Researcher: The target is a bacterial GIY-YIG domain-containing protein: MVSRASEASRGPPHIVYYVYILQCSDTSFYVGSTTNLEDRVLAHNAGRGSAYTSKRRPVRLMYMEHFETEAEAVKRERQLKRWSAEKKRSLISGDIQTLKRLSKRYRD

The starting binder is a nanobody: QVQLQESGGGLVQAGGSLRLSCAASGRISITALIGWFRQAPGKEREFVAAVRWLSDVTYNADSVKGRFTISRDNAKNTVSLQMNSLKPEDTAVYYCAAIDRRGSSGERTDYWGQGTQVTVSS

Folding the sequences together gives this model.
């Protein structure tokens, strides 16, 4: 159990690493990583994100995970890039299924 | 962590409208989804609507589709629920909730506000 002093000294990490999935205008998926998700999504939609997404705008953020280290994020990004579109859809839909179940399983 | 505070509840006549607001503070950049739940007296808490962070992707329960609209203002760190065509069965305490999505470590954490009462009179 974390003490109040410990919680107070545990401000946000200086750097948060994200792995994310965008759905492109042609319904395909793009996987990336970044330390600033908001700026990265804006860059993709401005045509400055990647060659792939610039031709398939607008893109929509469909999924994200965050990590405390770059190594974890890079490993996850590589894994997700190898996944089929079907597996990516399953990951995205799993978030929604989890959300729906919170009403029945909420405890503090 | 993430702190959530609801506002905008109150008493309204059937057919009326109300706009709820949820102010988020703390480590909000780690939230994948934020949304609204409601609980009427003697009933289980139920999902109402949610929106993904930095996205226009929303999801609504069937019971409120076409009547409620969720939106997020990332600059103000607020999520709003516009409730139109209100019915007595919409009477409930409305809660804002957020889901933290950690990577492959598997930990998931949810954060909840204290709730705001909405009462719809016939």
């Amino acid at each position: 159990m974390v003490s109040r002093a410990s919680e107070a000294s545990r401000g946000p990490p200086h750097i948060v690493y994200y792995v994310y999935i965008l759905q492109c205008s042609d319904t395909s998926f793009y996987v990336g990583s970044t330390t600033n998700l908001e700026d990265r999504v804006l860059a993709h939609n401005a045509g400055r994100g990647s060659a792939y997404t610039s031709k398939r705008r607008p893109v929509r953020l469909m999924y994200m995970e965050h990590f405390e280290t770059e190594a974890e994020a890079v490993k996850r990004e590589r894994q997700l890039k190898r996944w089929s579109a079907e597996k990516k859809r399953s990951l995205i839909s799993g978030d929604i299924q989890t959300l729906k179940r919170l009403s029945k399983r909420y405890r503090d | 962590q993430v702190q959530l505070q609801e506002s905008g509840g109150g008493l309204v006549q059937a057919g009326g409208s109300l706009r709820l607001s949820c102010a988020a503070s703390g480590r909000i950049s780690i939230t994948a989804l934020i949304g609204w739940f409601r609980q009427a007296p003697g009933k289980e808490r139920e999902f109402v609507a949610a929106v993904r962070w930095l996205s226009d992707v929303t999801y609504n329960a069937d019971s409120v589709k076409g009547r409620f609209t969720i939106s997020r203002d990332n600059a103000k760190n607020t999520v709003s629920l516009q409730m139109n065509s209100l019915k007595p069965e919409d009477t409930a305490v409305y809660y804002c909730a957020a889901i933290d999505r950690r990577g492959s470590s598997g930990e998931r954490t949810d954060y909840w506000g204290q709730g705001t009462q909405v009462t719809v009179s016939s």

Where do they meet?

Modeller: The nanobody's CDR loops lie against target strands carrying Tyr18 and Arg60 to His66, with CDR2 reaching helical Leu37 and Glu38. Loop and framework residues also cover the target's helical stretch from Asp95 to Ser103. Numbering is sequential along each chain, not an antibody scheme. Every structure and outcome here is a prediction from a modelled interface, not a measurement.

Researcher: Taking that nanobody as the template, what about Thr31 to Ser, Asp56 to Gly, Tyr59 to Leu and Arg102 to Asn?

Modeller: This mutant is computed to be strongly unfavorable, and no reliable binding arrangement emerges. It removes side chains that form salt bridges, Asp56 with target Arg60 and Arg102 with target Glu68, and the ring resting on target Ile96. Any of these losses could contribute.

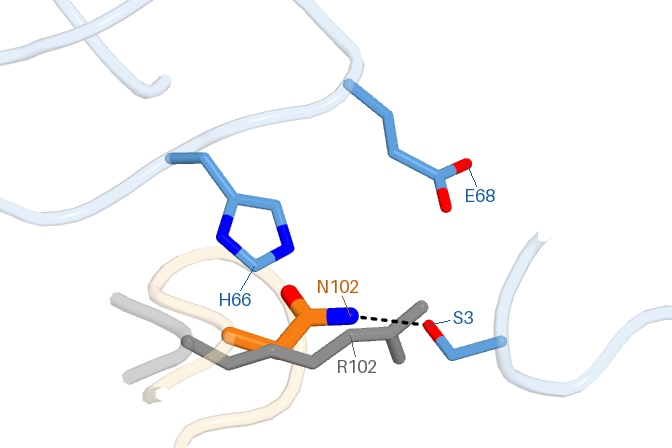
Arg102 to Asn near target His66 and Glu68, with the old side chain gray, the new one orange and target residues blue. Dashes in these pictures mark polar contacts in a single prediction; the text follows the consensus of the predictions, so the two can differ.

Researcher: And Ser29 to Trp, Leu33 to Phe, Tyr59 to Trp and Arg102 to Trp?

Modeller: Together they are computed to be unfavorable. Trp29 reaches target Val16 but gives up serine's side-chain hydrogen bond to target Tyr18. Phe33 loses target Ile96, which Trp59 still touches. Trp102 spreads over target His66, Phe67 and Glu68 without the salt bridge. The added bulk apparently does not repay the losses.

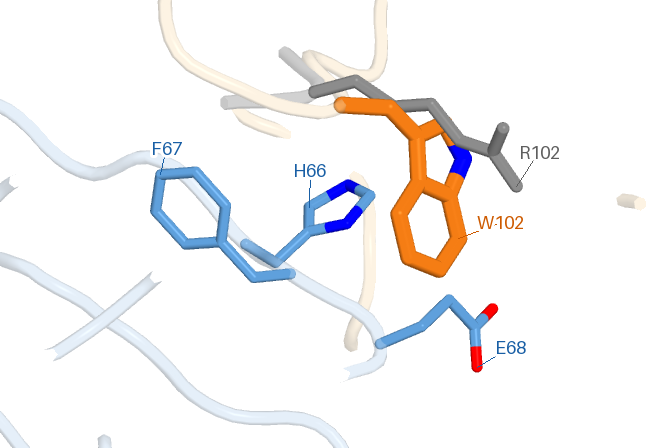
Arg102 to Trp beside target His66, Phe67 and Glu68.

Researcher: What about Thr31 to Ser, Ala32 to Asp, Arg52 to Asn and Asp56 to Thr?

Modeller: That set is also computed to be unfavorable. Asn52 and Thr56 hydrogen-bond to the target's Leu61 backbone, but the salt bridges to its Asp95 and Arg60 are gone. Asp32 also brings a negative charge close to Asp95, so repulsion may add to the cost.

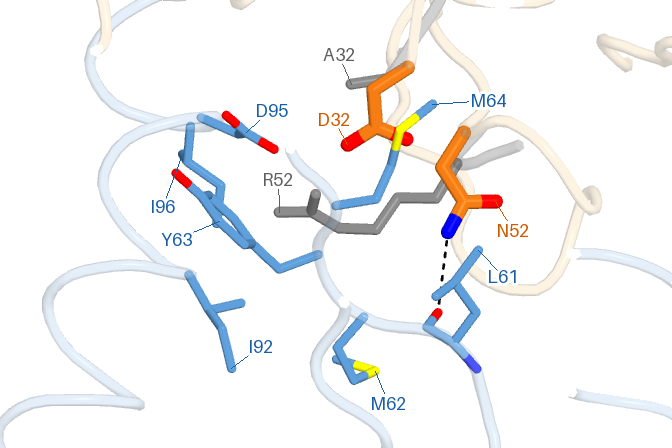
Arg52 to Asn and Ala32 to Asp, with target Leu61, Met64 and Asp95.

Researcher: How about Thr31 to Trp, Arg52 to Leu, Arg101 to Tyr and Gly103 to Ile?

Modeller: The computed effect is strongly unfavorable, with no trustworthy pose. Both arginines pair with target Asp95 in the template, and Gly103 makes a backbone hydrogen bond with target His66. Removing those charges while crowding the glycine position could explain it, though the effects cannot be separated.

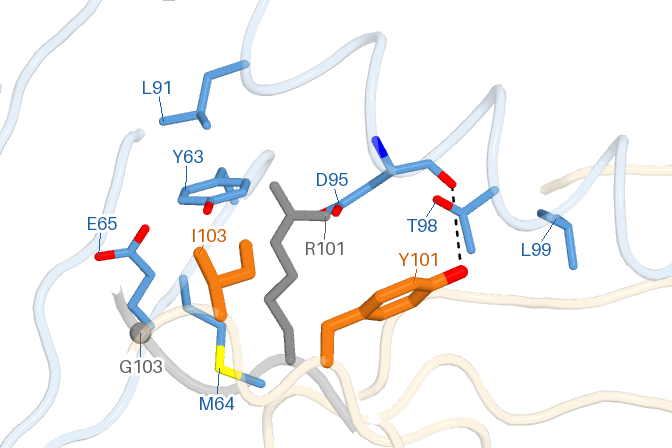
Arg101 to Tyr and Gly103 to Ile, with target Tyr63, Glu65 and Asp95.

Researcher: What does Arg27 to Leu do alone?

Modeller: It is computed to be unfavorable. This CDR1 arginine only brushes target Val16 and Glu68, and leucine makes no lasting contact. Attraction to Glu68 may matter, but such faint contacts do not really explain the result.

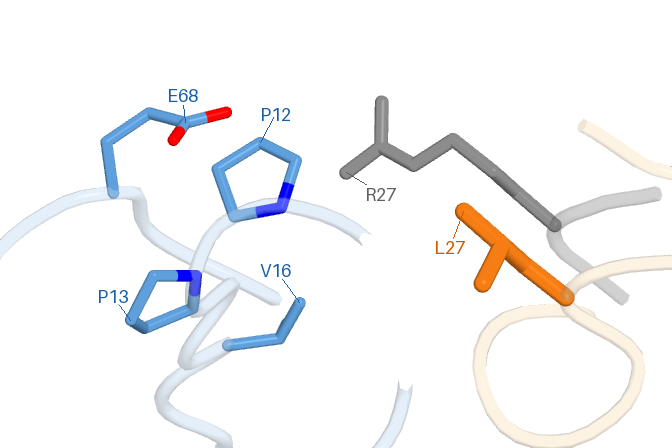
Arg27 to Leu near target Val16 and Glu68.

Researcher: And Ser29 to Asp?

Modeller: The mutation is computed to be about neutral, so the template stays. Aspartate keeps the backbone hydrogen bond to target Tyr18 and loses the side-chain one, suggesting that serine's hydroxyl is dispensable.

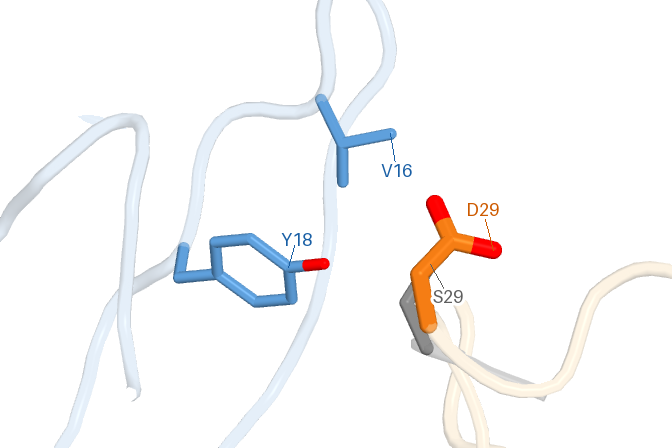
Ser29 to Asp beside target Val16 and Tyr18.

Researcher: What happens with Asp56 to Met and Ile99 to Leu?

Modeller: The pair is computed to be unfavorable. Methionine merely grazes target Arg60, where aspartate makes a salt bridge. In CDR3, the new leucine keeps contact with the target's Leu99 and trades its Leu102 for Thr98. The binder's Ser29 also loses its bonds to target Tyr18.

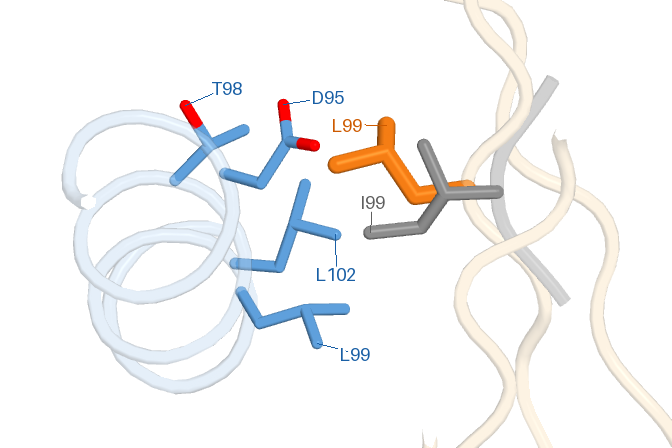
Ile99 to Leu among target Asp95, Thr98, Leu99 and Leu102.

Researcher: And Ile99 to Leu by itself?

Modeller: Alone it is computed to be favorable, and it becomes the template. Leucine lies against target Asp95 instead of target Leu99 and Leu102, while the binder's Ser104 gains target Phe67 and Glu72, and its Trp112 gains target Ser103. Moving the side chain's branch point may let CDR3 settle better. The comparison also implicates Asp56 to Met in the previous mutant.

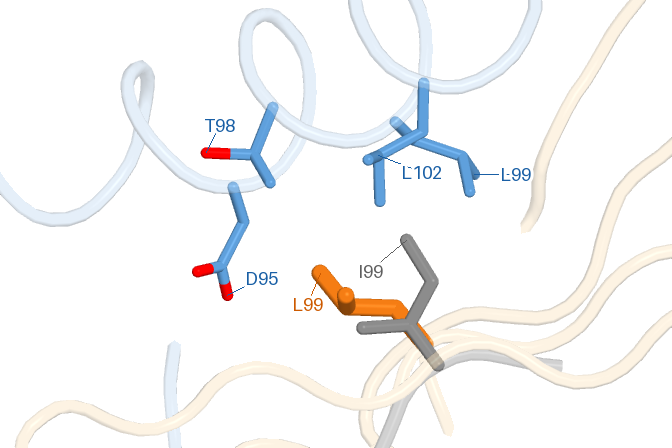
Ile99 to Leu, with target Asp95, Thr98, Leu99 and Leu102.

Researcher: What about Ser55 to Gly?

Modeller: That mutation is computed to be strongly unfavorable. Serine nestles against target Leu61 and hydrogen-bonds to its backbone, whereas glycine holds nothing. The pose shifts, and the binder's Ser29 and Ile30 lose their respective holds on target Tyr18 and His66. Ser55 seems to pin CDR2 to the strand, and glycine's flexibility may loosen the loop further.

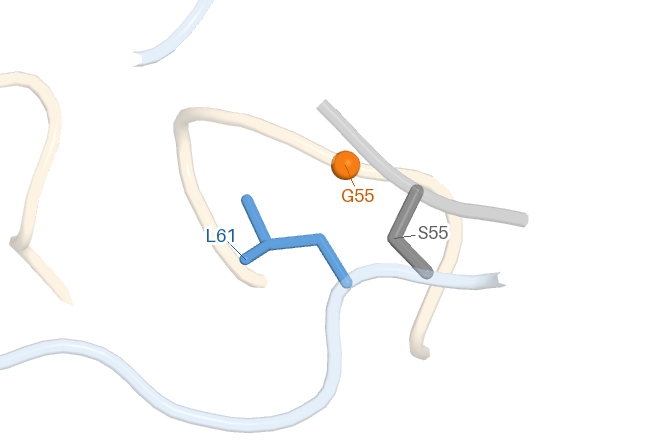
Ser55 to Gly beside target Leu61.

Researcher: How do Ile30 to Tyr and Thr31 to Pro fare?

Modeller: They are computed to be unfavorable. Ile30 rests on target His66, but tyrosine only skims target Tyr18, Glu38 and Met64. Proline loses threonine's faint touch on Met64, and nearby Ser29 no longer bonds to Tyr18. Either the larger ring or proline's rigid backbone could be distorting CDR1.

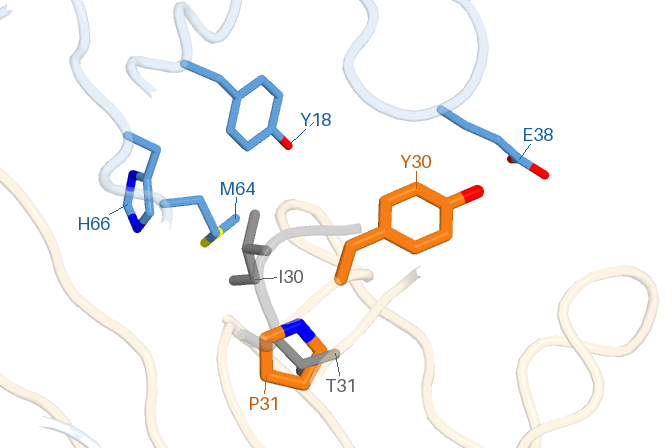
Ile30 to Tyr and Thr31 to Pro, with target Tyr18, Glu38, Met64 and His66.

Researcher: And Ile30 to Met, Leu54 to Glu, Leu99 to Ser and Asp110 to Gly?

Modeller: This combination is computed to be strongly unfavorable and yields no dependable pose. Leu54 sits against target Leu37, Glu38 and Leu61, a poor setting for another negative charge. Ser99 and Gly110 also strip away side-chain bulk facing the target's helix. No single cause is isolated.

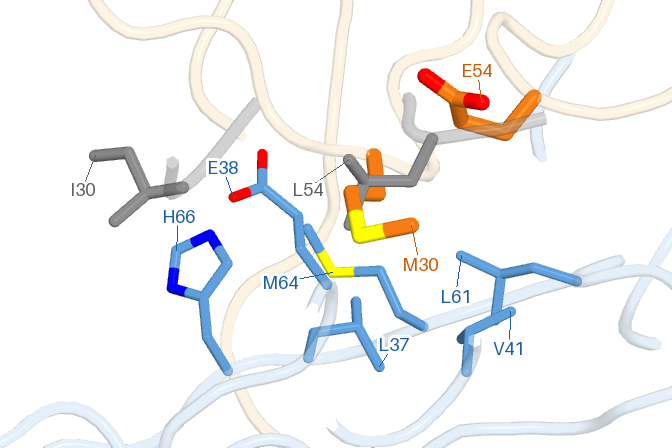
Leu54 to Glu and Ile30 to Met, with target Leu37, Glu38, Leu61 and His66.

Researcher: What about Arg52 to Gly with Leu99 to Arg?

Modeller: Strongly unfavorable is the computed outcome. Glycine abandons Arg52's contact with target Met62, its hydrogen bonds to the target backbone and its salt bridge with target Asp95. Arg99 hydrogen-bonds to target Thr98 but lies against the target's Leu99 and Leu102. An emptied space and a charge among leucines are both plausible costs.

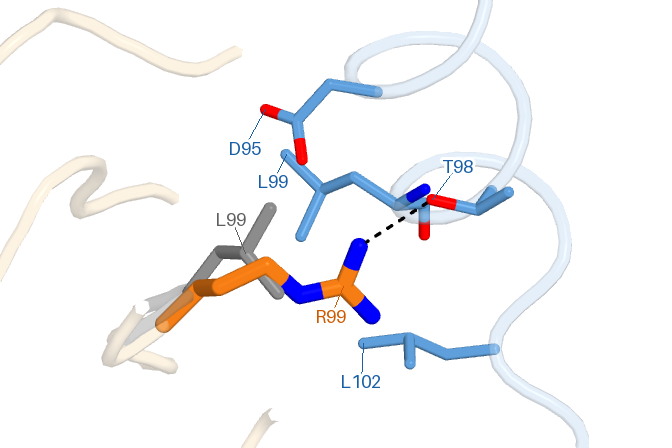
Leu99 to Arg among target Asp95, Thr98, Leu99 and Leu102.

Researcher: How about Ser29 to Phe, Arg52 to Ile, Asp100 to Ser and Arg108 to Tyr?

Modeller: This mutant is computed to be favorable and becomes the template. Phe29 covers target Val16 and keeps the backbone bond to target Tyr18. Ile52 retains target Met62 without arginine's polar bonds, so those are not essential in this setting. Ser100 gives up a hydrogen bond to target His66. Tyr108 lies along target Asp95 and Thr98, hydrogen-bonds to Asp95 and removes a positive charge beside the binder's Arg101. The credit belongs to the set.

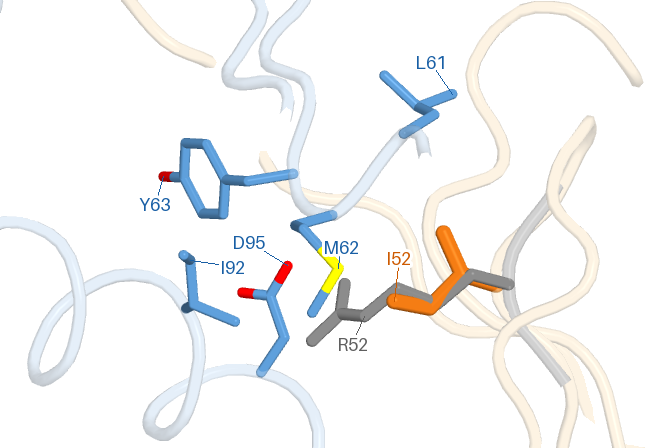
Arg52 to Ile, with target Met62, Ile92 and Asp95.

Researcher: And Thr31 to Ala, Val57 to Ile, Ser104 to Lys and Asp110 to Trp?

Modeller: These are computed to be strongly unfavorable, and the nanobody adopts a different pose. Residue 57 leaves target Arg60 and Met62 for Ile96. Trp110 meets target Ser103 and Tyr106, losing aspartate's contact with target Leu102 and its salt bridge with target Arg105. Ala31 and Lys104 contribute little contact. The bulkier residues may not fit the original arrangement.

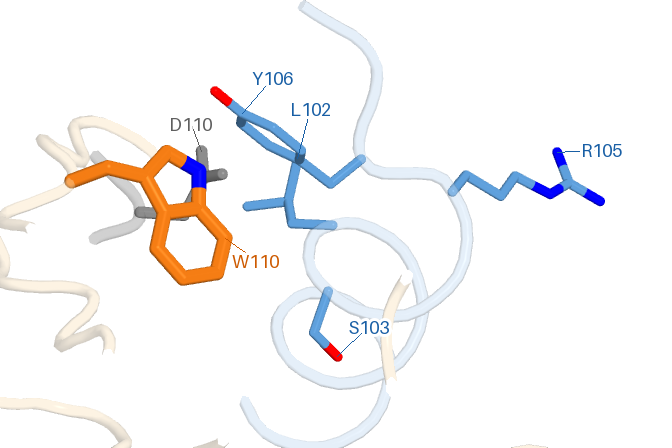
Asp110 to Trp, with target Leu102, Ser103, Arg105 and Tyr106.

Researcher: What do Thr31 to Leu and Ala32 to Val do?

Modeller: The pair is computed to be favorable and is carried forward as the template. Valine fits against target Met64 and Asp95, which the template's alanine hardly reaches, while Leu31 still only grazes Met64. Filling that gap is a plausible reason, though valine is not tested alone. Elsewhere, the binder's Arg72 gains a salt bridge with target Glu38, while its Arg27 and Arg101 lose theirs with target Glu68 and Glu65.

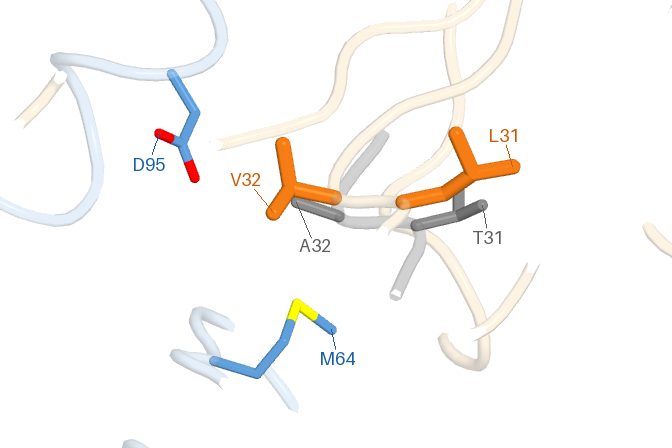
Ala32 to Val and Thr31 to Leu near target Met64 and Asp95.

Researcher: And Phe29 to Tyr?

Modeller: It is computed to make essentially no difference, so phenylalanine stays. Tyrosine keeps the contacts with target Val16 and Tyr18 and also reaches target His14, without evident benefit.

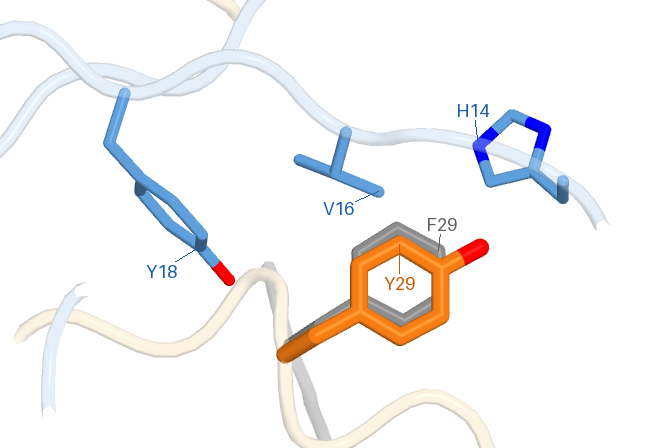
Phe29 to Tyr beside target His14, Val16 and Tyr18.

Researcher: Which design is best overall?

Modeller: The current template, which combines Phe29, Leu31, Val32, Ile52, Leu99, Ser100 and Tyr108. It is computed to be far more favorable than the start, with a confidently predicted interface. Its sequence is: QVQLQESGGGLVQAGGSLRLSCAASGRIFILVLIGWFRQAPGKEREFVAAVIWLSDVTYNADSVKGRFTISRDNAKNTVSLQMNSLKPEDTAVYYCAALSRRGSSGEYTDYWGQGTQVTVSS

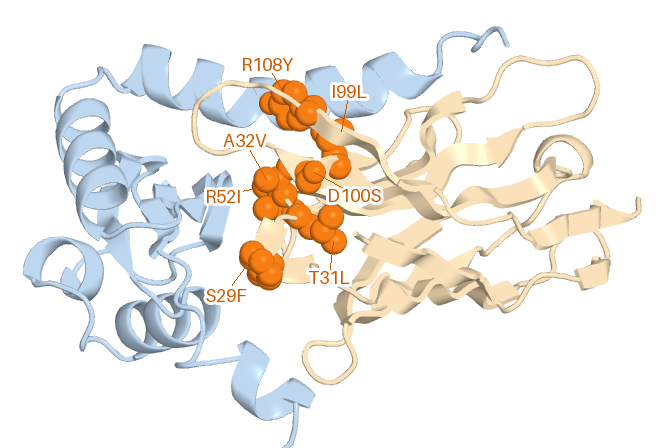
The final complex, with the target pale blue, the binder pale orange and side chains that differ from the start as orange spheres.

Researcher: So what does this target want from a binder?

Modeller: The predictions favor polar anchors surrounded by closely fitting nonpolar side chains. Along the target's strand, they favor serine at binder position 55 for the Leu61 backbone and aspartate at 56 for Arg60. Ile30, Val32 and Ile52 supply compact packing against the target's His66, Met64 and Met62, and Leu54 covers its Leu37. Position 29 bonds to target Tyr18 through its backbone and tolerates varied side chains.

On the target's helix, they favor leucine over isoleucine at binder position 99, alongside the hydrophobic cover of Leu33, Tyr59 and framework Phe37 and Phe47. Target Asp95 is met by a positive charge from Arg101 and a hydroxyl from Tyr108.

The clearest thing to avoid is glycine at 55, and the predictions also disfavor replacing Arg27 with leucine. With less certainty, because the mutations come in groups, they argue against acidic residues near target Asp95 or Glu38, uncharged replacements for Asp56, emptying position 52, and bulky rings at 30 or 110.